Design review of a nanobody against Nostocales excisionase

The target was excisionase from Nostocales: MDVKGKEVFMSFTFCNKHVLAQRLGYSPHTLKAIRQRGDWLEGIHYIRPNGNSRVIRYNLDLCLNWFANQNNPNAHHKEIERYLMSLEGEKRRKSR

The starting binder was a nanobody, numbered sequentially along its chain: QVQLQESGGGLVQPGGSLRLSCAASGFTSSVKLMSWVRQAPGEGREWVSSIYIKSGSTYYADSVKGRFTIARDNVKNTLYLLMDSLKSDDTAVYYCARLDLIGGEVRLSWGQGTQVTVSS

Predicted structure:
């Protein structure tokens, strides 16, 4: 819901596998399975800092939204687009 | 680096059809997601459809489901949006977007847009 006629910009929080697993009620092995079957995309739901890192940081907000919307995948994709829009704004500022 | 060019927009009557194309230069295996997003006059951007490159899975906004089809041609490096049963509410500038992951860095590219106008 918009606050006072101006969008409250949502920030996206990244977390490690243990934090995400606890929040979802899954094991870290389950998180790996979700990535491997393609439900989560690198660059969207998780990142590998510095490219080839074995460390994975998860987009907590998008992964929670995915979990809450498993029966309504289009709602999750709307949130993905909102995240992508936030990245475009950030890239424009950094490019200038 | 990646440049996206939309085409195929135009003026159509309600109930008509259009096929939008989005040609990309520098198509690579780094692409993860391609999307269509639209913006009507005086409104924010609205997600329309996405295709996940690895799985081929497609997703649609409720407002276009059953009427629009997203498709991709890897050989021609082209994304399509097939629009049927067009309504006045579909009037907007349509953008394609492409997300790449290169060296752990997200790279989001947008086209310049193509105008679709549906009026009687």
């Amino acid at each position: 819901m918009d606050v006072k006629g101006k969008e409250v910009f949502m920030s996206f929080t990244f977390c490690n596998k243990h934090v995400l697993a606890q929040r979802l009620g899954y094991s870290p092995h389950t998180l790996k399975a979700i990535r491997q079957r393609g439900d989560w995309l690198e660059g969207i739901h998780y990142i590998r800092p510095n490219g080839n890192s074995r460390v994975i940081r998860y987009n907590l907000d998008l992964c929670l939204n995915w979990f809450a919307n498993q029966n309504n995948p289009n709602a999750h994709h709307k949130e993905i687009e909102r995240y992508l829009m936030s990245l475009e704004g950030e890239k424009r500022r950094k490019s200038r | 680096q990646v440049q996206l060019q939309e085409s195929g927009g135009g003026l159509v009557q309600p109930g008509g059809s259009l096929r939008l194309s989005c040609a990309a230069s520098g198509f690579t295996s780094s692409v993860k997601l391609m999307s269509w997003v639209r913006q009507a006059p005086g409104e924010g951007r609205e997600w329309v459809s996405s295709i996940y490159i690895k799985s081929g899975s497609t997703y649609y906004a409720d407002s276009v489901k059953g009427r629009f089809t997203i498709a991709r041609d890897n050989v021609k490096n082209t994304l399509y949006l097939l629009m049927d049963s067009l309504k006045s509410d579909d009037t907007a500038v349509y953008y394609c977007a492409r997300l790449d992951l290169i060296g752990g860095e997200v790279r989001l590219s947008w086209g310049q847009g193509t105008q679709v106008t549906v009026s009687s």

Every structure, and every verdict on whether binding rose, fell or held steady, came from computation rather than measurement.

The first step made two mutations in the binder's CDR2, Y52R and Y59D. The starting design had no reliably modelled position on the target, so neither tyrosine had known partners. The pair was predicted to be harmful. The variant could not be placed either, leaving no contacts to explain the cost of trading two aromatic rings for charges.

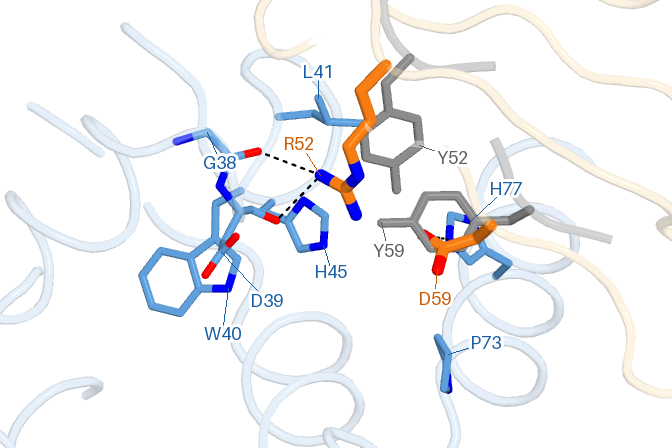
Y52R and Y59D near target G38, D39, W40, L41, H45, P73 and H77, with old side chains in gray, new ones in orange and target residues in blue. Dashes in these pictures mark polar contacts in a single prediction; only those that persist from model to model count as bonds in the text.

Step 2 returned to the starting design as the parent, meaning the best design so far, and made Y59K alone. Computed binding went down. The binding geometry remained uncertain, but this single mutation showed that tyrosine was preferred to lysine at position 59.

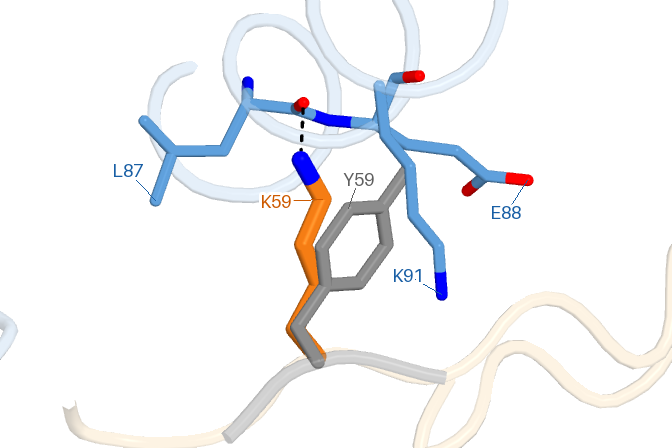
Y59K near target L87, E88 and K91, with the parent overlaid on the variant's pose.

Step 3 combined S35N in CDR1 with Y52L, again at residues with no assignable contacts. The variant scored below the parent. It also lacked a trustworthy pose, and the effect of enlarging the serine could not be separated from that of removing the ring.

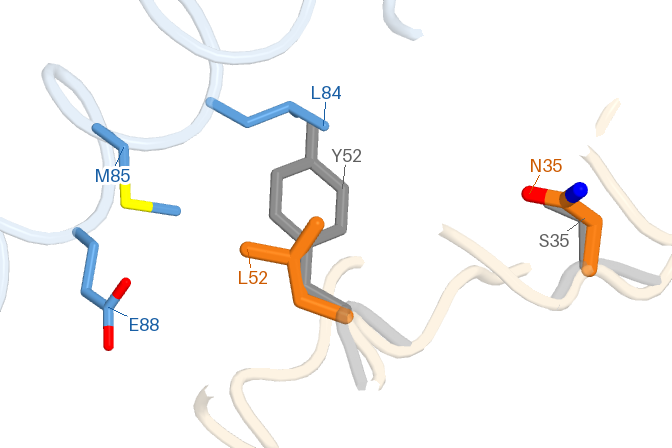
Y52L and S35N near target L84, M85 and E88, with the parent overlaid on the variant's pose.

Step 4 made L33M in CDR1 together with L99G and R107T in CDR3, where the old residues' partners were likewise unknown. Computed binding went up sharply, and this variant became the parent. The binder now had a defined position: M33 lay against target L41, H77 and L84, and T107 hydrogen-bonded to target K91, while G99 made no consistent contact. Flexible methionine may have fitted this largely hydrophobic patch better than branched leucine, and less bulk at 99 or 107 may have let CDR3 settle. No one mutation could be given the credit.

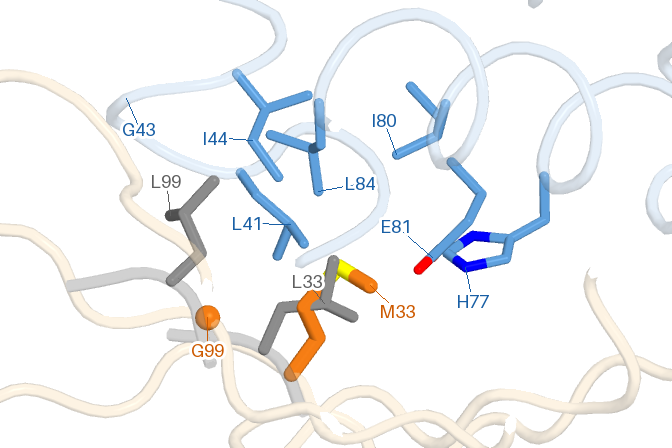
L33M and L99G with target L41, G43, I44, H77, I80, E81 and L84.

Step 5 introduced I102V and T107L in CDR3. I102 had no regular partner, whereas T107 held the hydrogen bond to target K91. The result was expected to be a much weaker binder. L107 rested against K91, but its side chain could not hydrogen-bond. Binder G103 gained a backbone hydrogen bond with target G51, while binder V106 lost its backbone bond to target G43 and its packing against I44. This suggested that the loop had shifted into a less favorable arrangement.

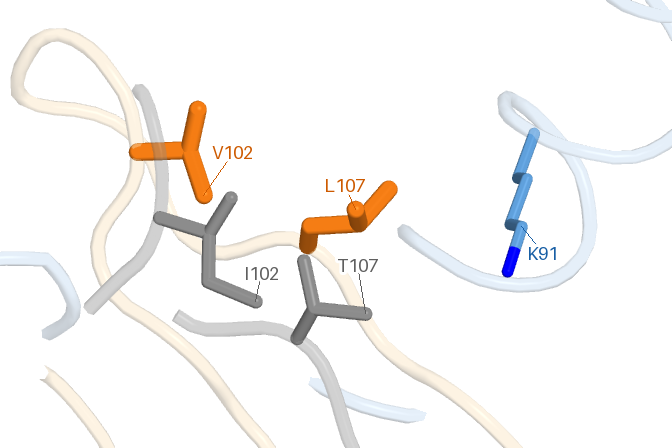
T107L and I102V with target K91.

In step 6, S50Q replaced a CDR2 serine that touched and hydrogen-bonded to target H77. The mutation was predicted to impair binding severely, and the binder could no longer be placed with confidence. There was probably too little room beside the histidine for glutamine, even though it too can form hydrogen bonds.

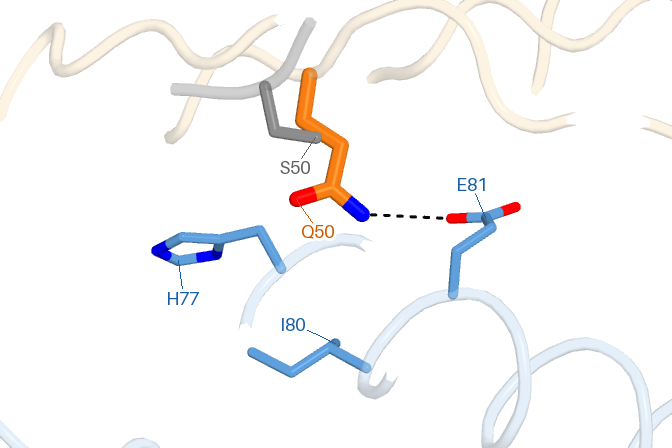
S50Q with target H77, I80 and E81.

Step 7 paired E105G with T107L. Both old residues engaged target K91, E105 through a salt bridge and T107 through its hydrogen bond. The variant scored far below the parent. It adopted a different pose, with G105 grazing target D39 and L107 making no lasting contact. Losing both polar links at once, or loosening CDR3 with another glycine, may have unseated the loop.

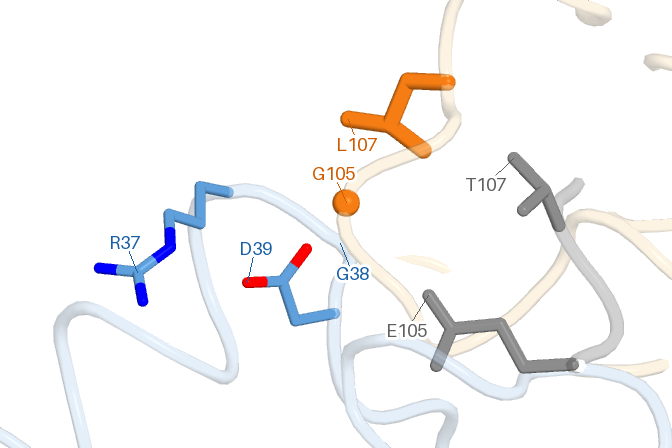
E105G and T107L near target R37, G38 and D39, with the parent overlaid on the variant's pose.

Step 8 made K32M, Y52N and L101D. In the parent, K32 only brushed target L41 and E42, Y52 packed against target L41 and H77 and hydrogen-bonded to the latter, and L101 leaned on target E42. Computed binding went down steeply, and no dependable pose remained. Asparagine probably could not cover the surface that the tyrosine ring had, and an aspartate next to E42 would have brought like charges together. Either could have contributed.

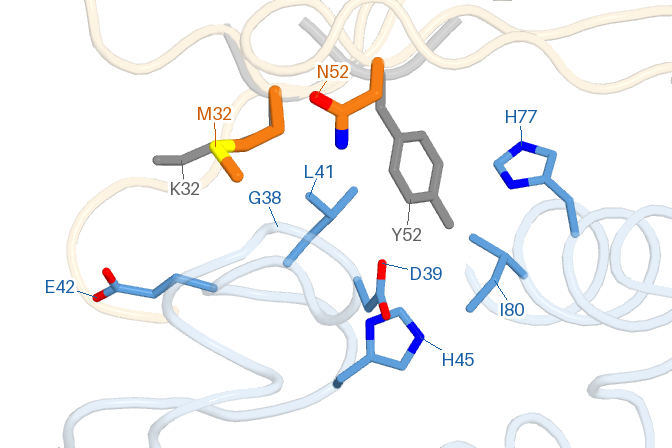
Y52N and K32M near target residues including L41, E42, H45 and H77, with the variant overlaid on the parent's pose.

Step 9 tested Y59S, at a tyrosine that lay against target P73 and H77. It was predicted to be very harmful, and the binder's placement became uncertain. Serine kept a hydroxyl but lacked the ring and its reach, so a broad aromatic face against the proline and histidine was probably what mattered. That reading also fitted the earlier results with lysine and aspartate here.

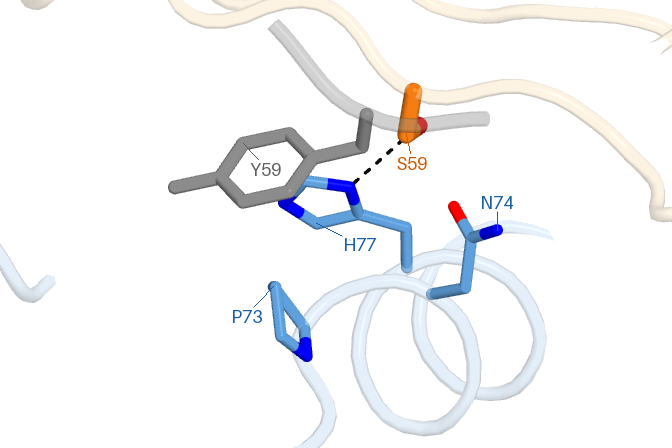
Y59S with target P73, N74 and H77.

Step 10 combined Y52E, E105H and V106N. Y52 sat against target L41 and H77, and E105 paired with target K91. V106 formed a backbone hydrogen bond with target G43 and packed among G43, I44 and L84. The variant scored far below the parent and had no convincing pose. Polar side chains at 52 and 106 plausibly suited their hydrophobic neighbors poorly, although the three effects could not be disentangled.

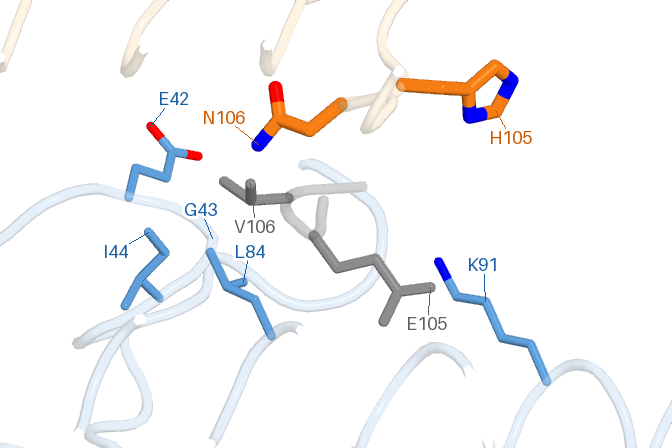
V106N and E105H near target E42, G43, I44, L84 and K91, with the variant overlaid on the parent's pose.

Step 11 made E105L alone, replacing the glutamate that formed the salt bridge with target K91. The mutation was predicted to improve binding and was carried forward into the new parent. L105 made only glancing contact with target G43 and I47, too little to explain the gain fully. An exposed salt bridge often contributes little because water solvates both charges well, and a nonpolar residue may have been more at home beside I47.

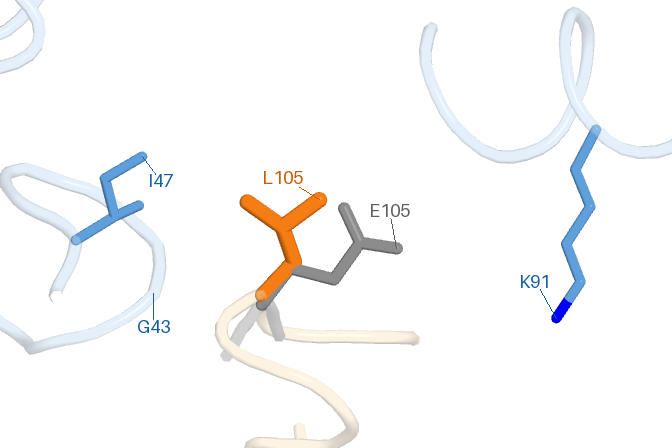
E105L with target G43, I47 and K91.

Step 12 introduced S35Y, L101H and V106K. S35 hydrogen-bonded to target E81, L101 touched target E42, and V106 occupied its site among target G43, I44 and L84. The variant was expected to be a weaker binder than the parent. Its pose changed, putting Y35 against target H77 and leaving H101 and K106 without stable partners. A bulky ring in place of serine, or a charge in the valine's hydrophobic site, could have forced the move.

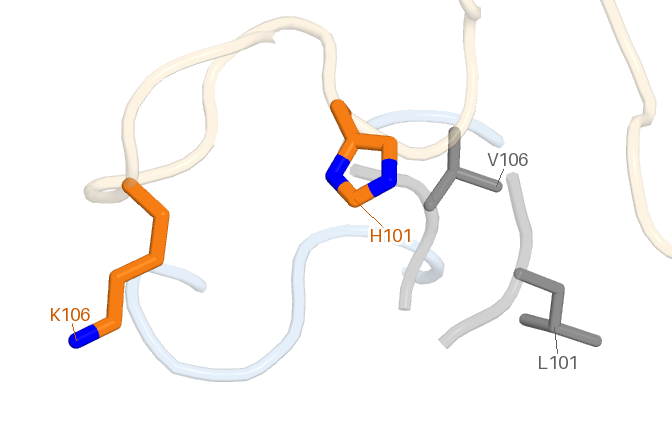
V106K and L101H with the parent overlaid on the variant's pose and no target residue near enough to draw.

Step 13 made S35R, G104M and L108I. Besides the bond from S35 to target E81, the parent had G104 skimming target G43 and I47, and L108 resting on target L84 and M85. Computed binding went down.

Several new contacts nevertheless appeared. R35 packed against target E81 and L84 and formed salt bridges with E81 and E88, M104 reached target I47 and P49, and I108 touched target L84 and E88. Binder S50 gained a hydrogen bond to E81, and binder V37 moved from E81 to M85. Meanwhile, binder V106 lost its contact with L84, and binder W110 lost M85. The contacts did not clearly explain the outcome, though making room for arginine may have cost more in hydrophobic packing than the salt bridges returned.

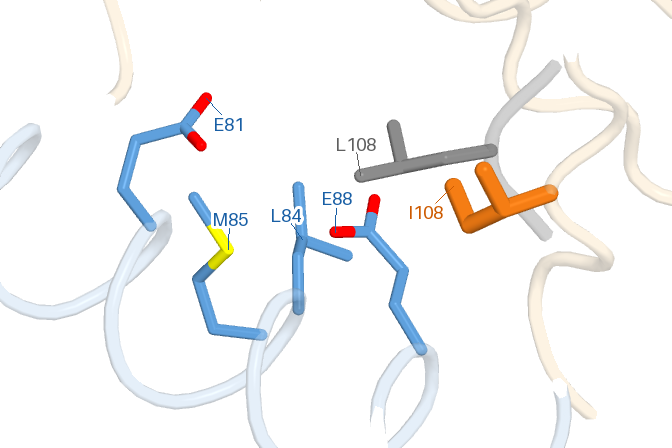
L108I with target E81, L84, M85 and E88.

Step 14 combined S55T, G99V and L105R. S55 lightly touched target R37 and G38, G99 had no consistent partner, and L105 grazed target G43 and I47. The combination was predicted to be harmful. T55 packed against target G38 and V99 against target L84, but R105 found no steady contact, and binder V106 lost both its backbone bond to G43 and its packing on I44. As in step 5, disturbing that anchor was a likely cause.

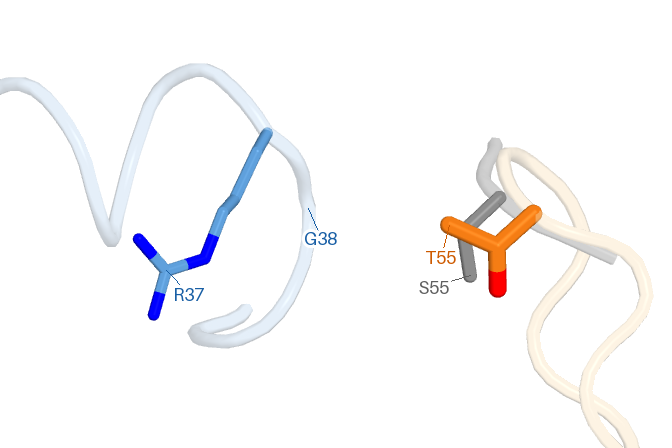
S55T with target R37 and G38.

Step 15 paired M33Y with Y59T. In this parent, M33 lay against target I80 and Y59 against target H77. The variant scored far below it and could not be positioned reliably. Removing the ring at 59 had already been costly by itself, so the result said little about whether tyrosine could fit at 33.

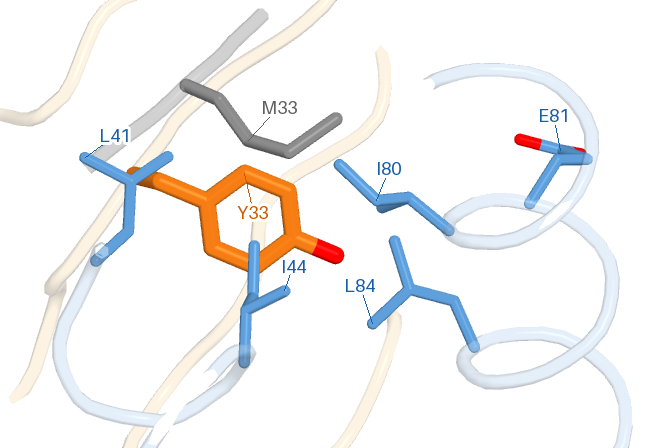
M33Y with target L41, I44, I80, E81 and L84.

Step 16 made Y59R and L101I, at residues touching target H77 and E42, respectively. Together they were predicted to impair binding greatly, and no credible pose emerged. Arginine's flat charged group was apparently no substitute for the tyrosine ring, though the altered branching at 101 may have added to the loss.

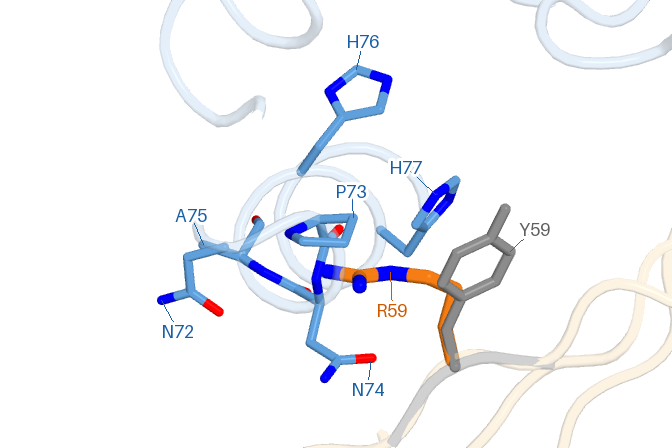
Y59R near target N72, P73, N74, A75, H76 and H77, with the variant overlaid on the parent's pose.

Step 17 tested G99V by itself, at the glycine that made no regular contact with the target. It was predicted to be harmless but brought no clear gain, so the parent kept glycine. V99 packed against target I44 and L84, and binder W47 and V106 gained contacts with target P73 and L87, respectively. In exchange, binder S35 lost its hydrogen bond to target E81, binder V37 its packing on E81, and binder R45 its packing on target M85. These changes seemed to cancel, which also made G99V an unlikely sole cause of the decline in step 14.

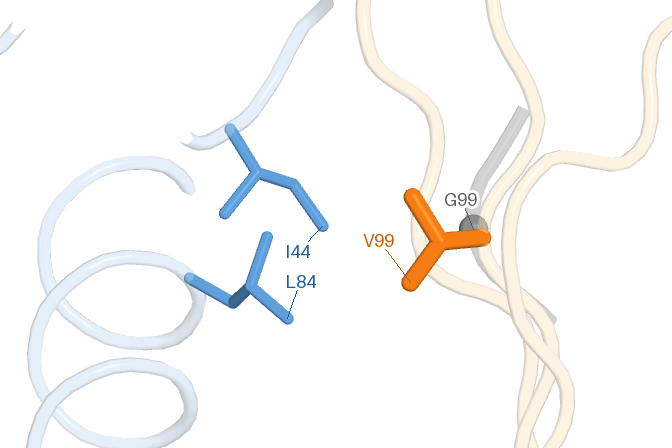
G99V with target I44 and L84.

Step 18 changed CDR2 with Y52F, K54Y and S55N. Y52 held its packing on target L41 and H77 and its hydrogen bond to H77, while K54 just reached target Q36 and S55 brushed target R37 and G38. Computed binding went down by a wide margin, and the pose was no longer well defined. Phenylalanine kept the ring but lacked the hydroxyl, hinting that the bond to H77 mattered, although the other two mutations could equally have been responsible.

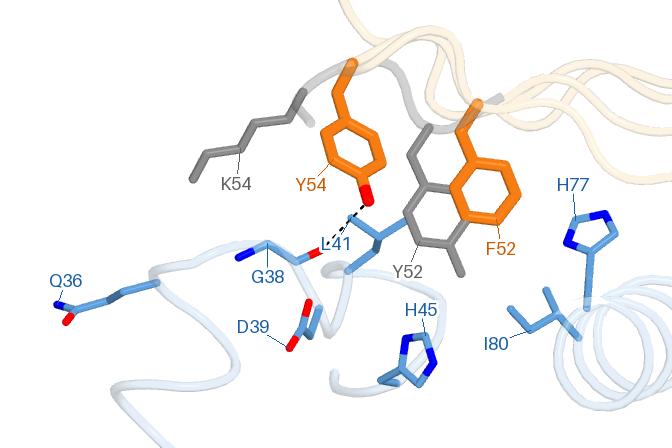
Y52F and K54Y with target residues including Q36, G38, L41 and H77.

Step 19 combined S55Y with T107E. Both old residues made only marginal contact in this parent, S55 with target R37 and G38, and T107 with target K91. The pair was predicted to be helpful, and both mutations were kept. Y55 now packed against R37 and G38, probably because its ring spanned a gap that serine could not. E107 still only grazed K91, though the opposite charges may have attracted each other. Neither mutation was tested alone.

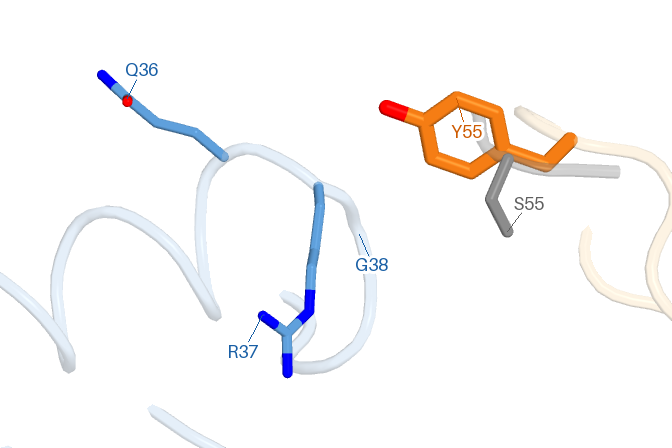
S55Y with target Q36, R37 and G38.

The design from step 19 was the best overall, differing from the start by L33M, S55Y, L99G, E105L and R107E. It had a confidently modelled interface and was expected to be a much stronger binder than the starting design.

Its sequence was: QVQLQESGGGLVQPGGSLRLSCAASGFTSSVKMMSWVRQAPGEGREWVSSIYIKYGSTYYADSVKGRFTIARDNVKNTLYLLMDSLKSDDTAVYYCARGDLIGGLVELSWGQGTQVTVSS

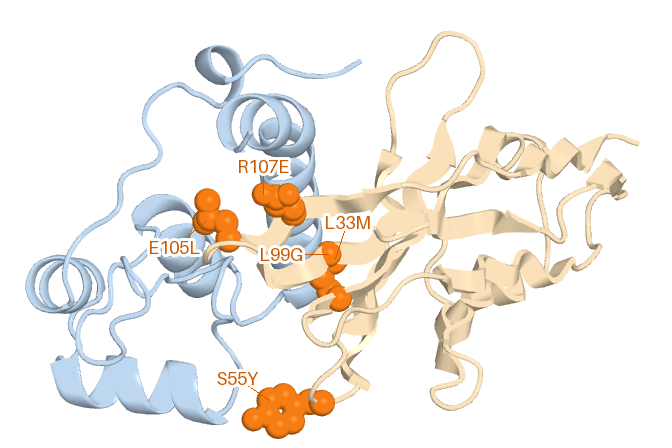
The whole final complex, with the target in pale blue, the binder in pale orange and the side chains that differ from the start as orange spheres.

Against this target, the predictions favored aromatic residues in CDR2. Binder Y52 covered target L41 and H77 and hydrogen-bonded to H77, Y59 covered target P73 and H77, and Y55 extended the interface to target R37 and G38. Every variant that replaced Y52 or Y59 scored below its parent, though only Y59 was tested singly. Small polar residues were preferred at binder position 50 and, less certainly, at 35, where serine bonded to target E81.

Elsewhere, the predictions favored mainly aliphatic side chains. Binder M33 met target L84, L101 met E42, L105 met I47, and L108 met L84 and M85. Binder V106 combined packing on target I44 and L84 with a backbone hydrogen bond to G43. Position 99 accepted glycine or valine, and the improved designs carried threonine or glutamate at 107, near target K91. The binder's framework also contributed, although it was never mutated: V37 and W47 lay against target E81, with W47 also on H77 and K78, R45 and W110 engaged target M85 and E88, and the backbone of Y60 bonded to target N74.

The predictions disfavored removing the CDR2 tyrosines, lengthening S50 to glutamine, and combinations that put polar residues at 106 or pulled it away from target G43. Salt bridges were a poor guide, since computed binding rose when one was removed and fell in a variant that gained others. Preserving the close packing around target H77, I44 and L84 appeared to matter more.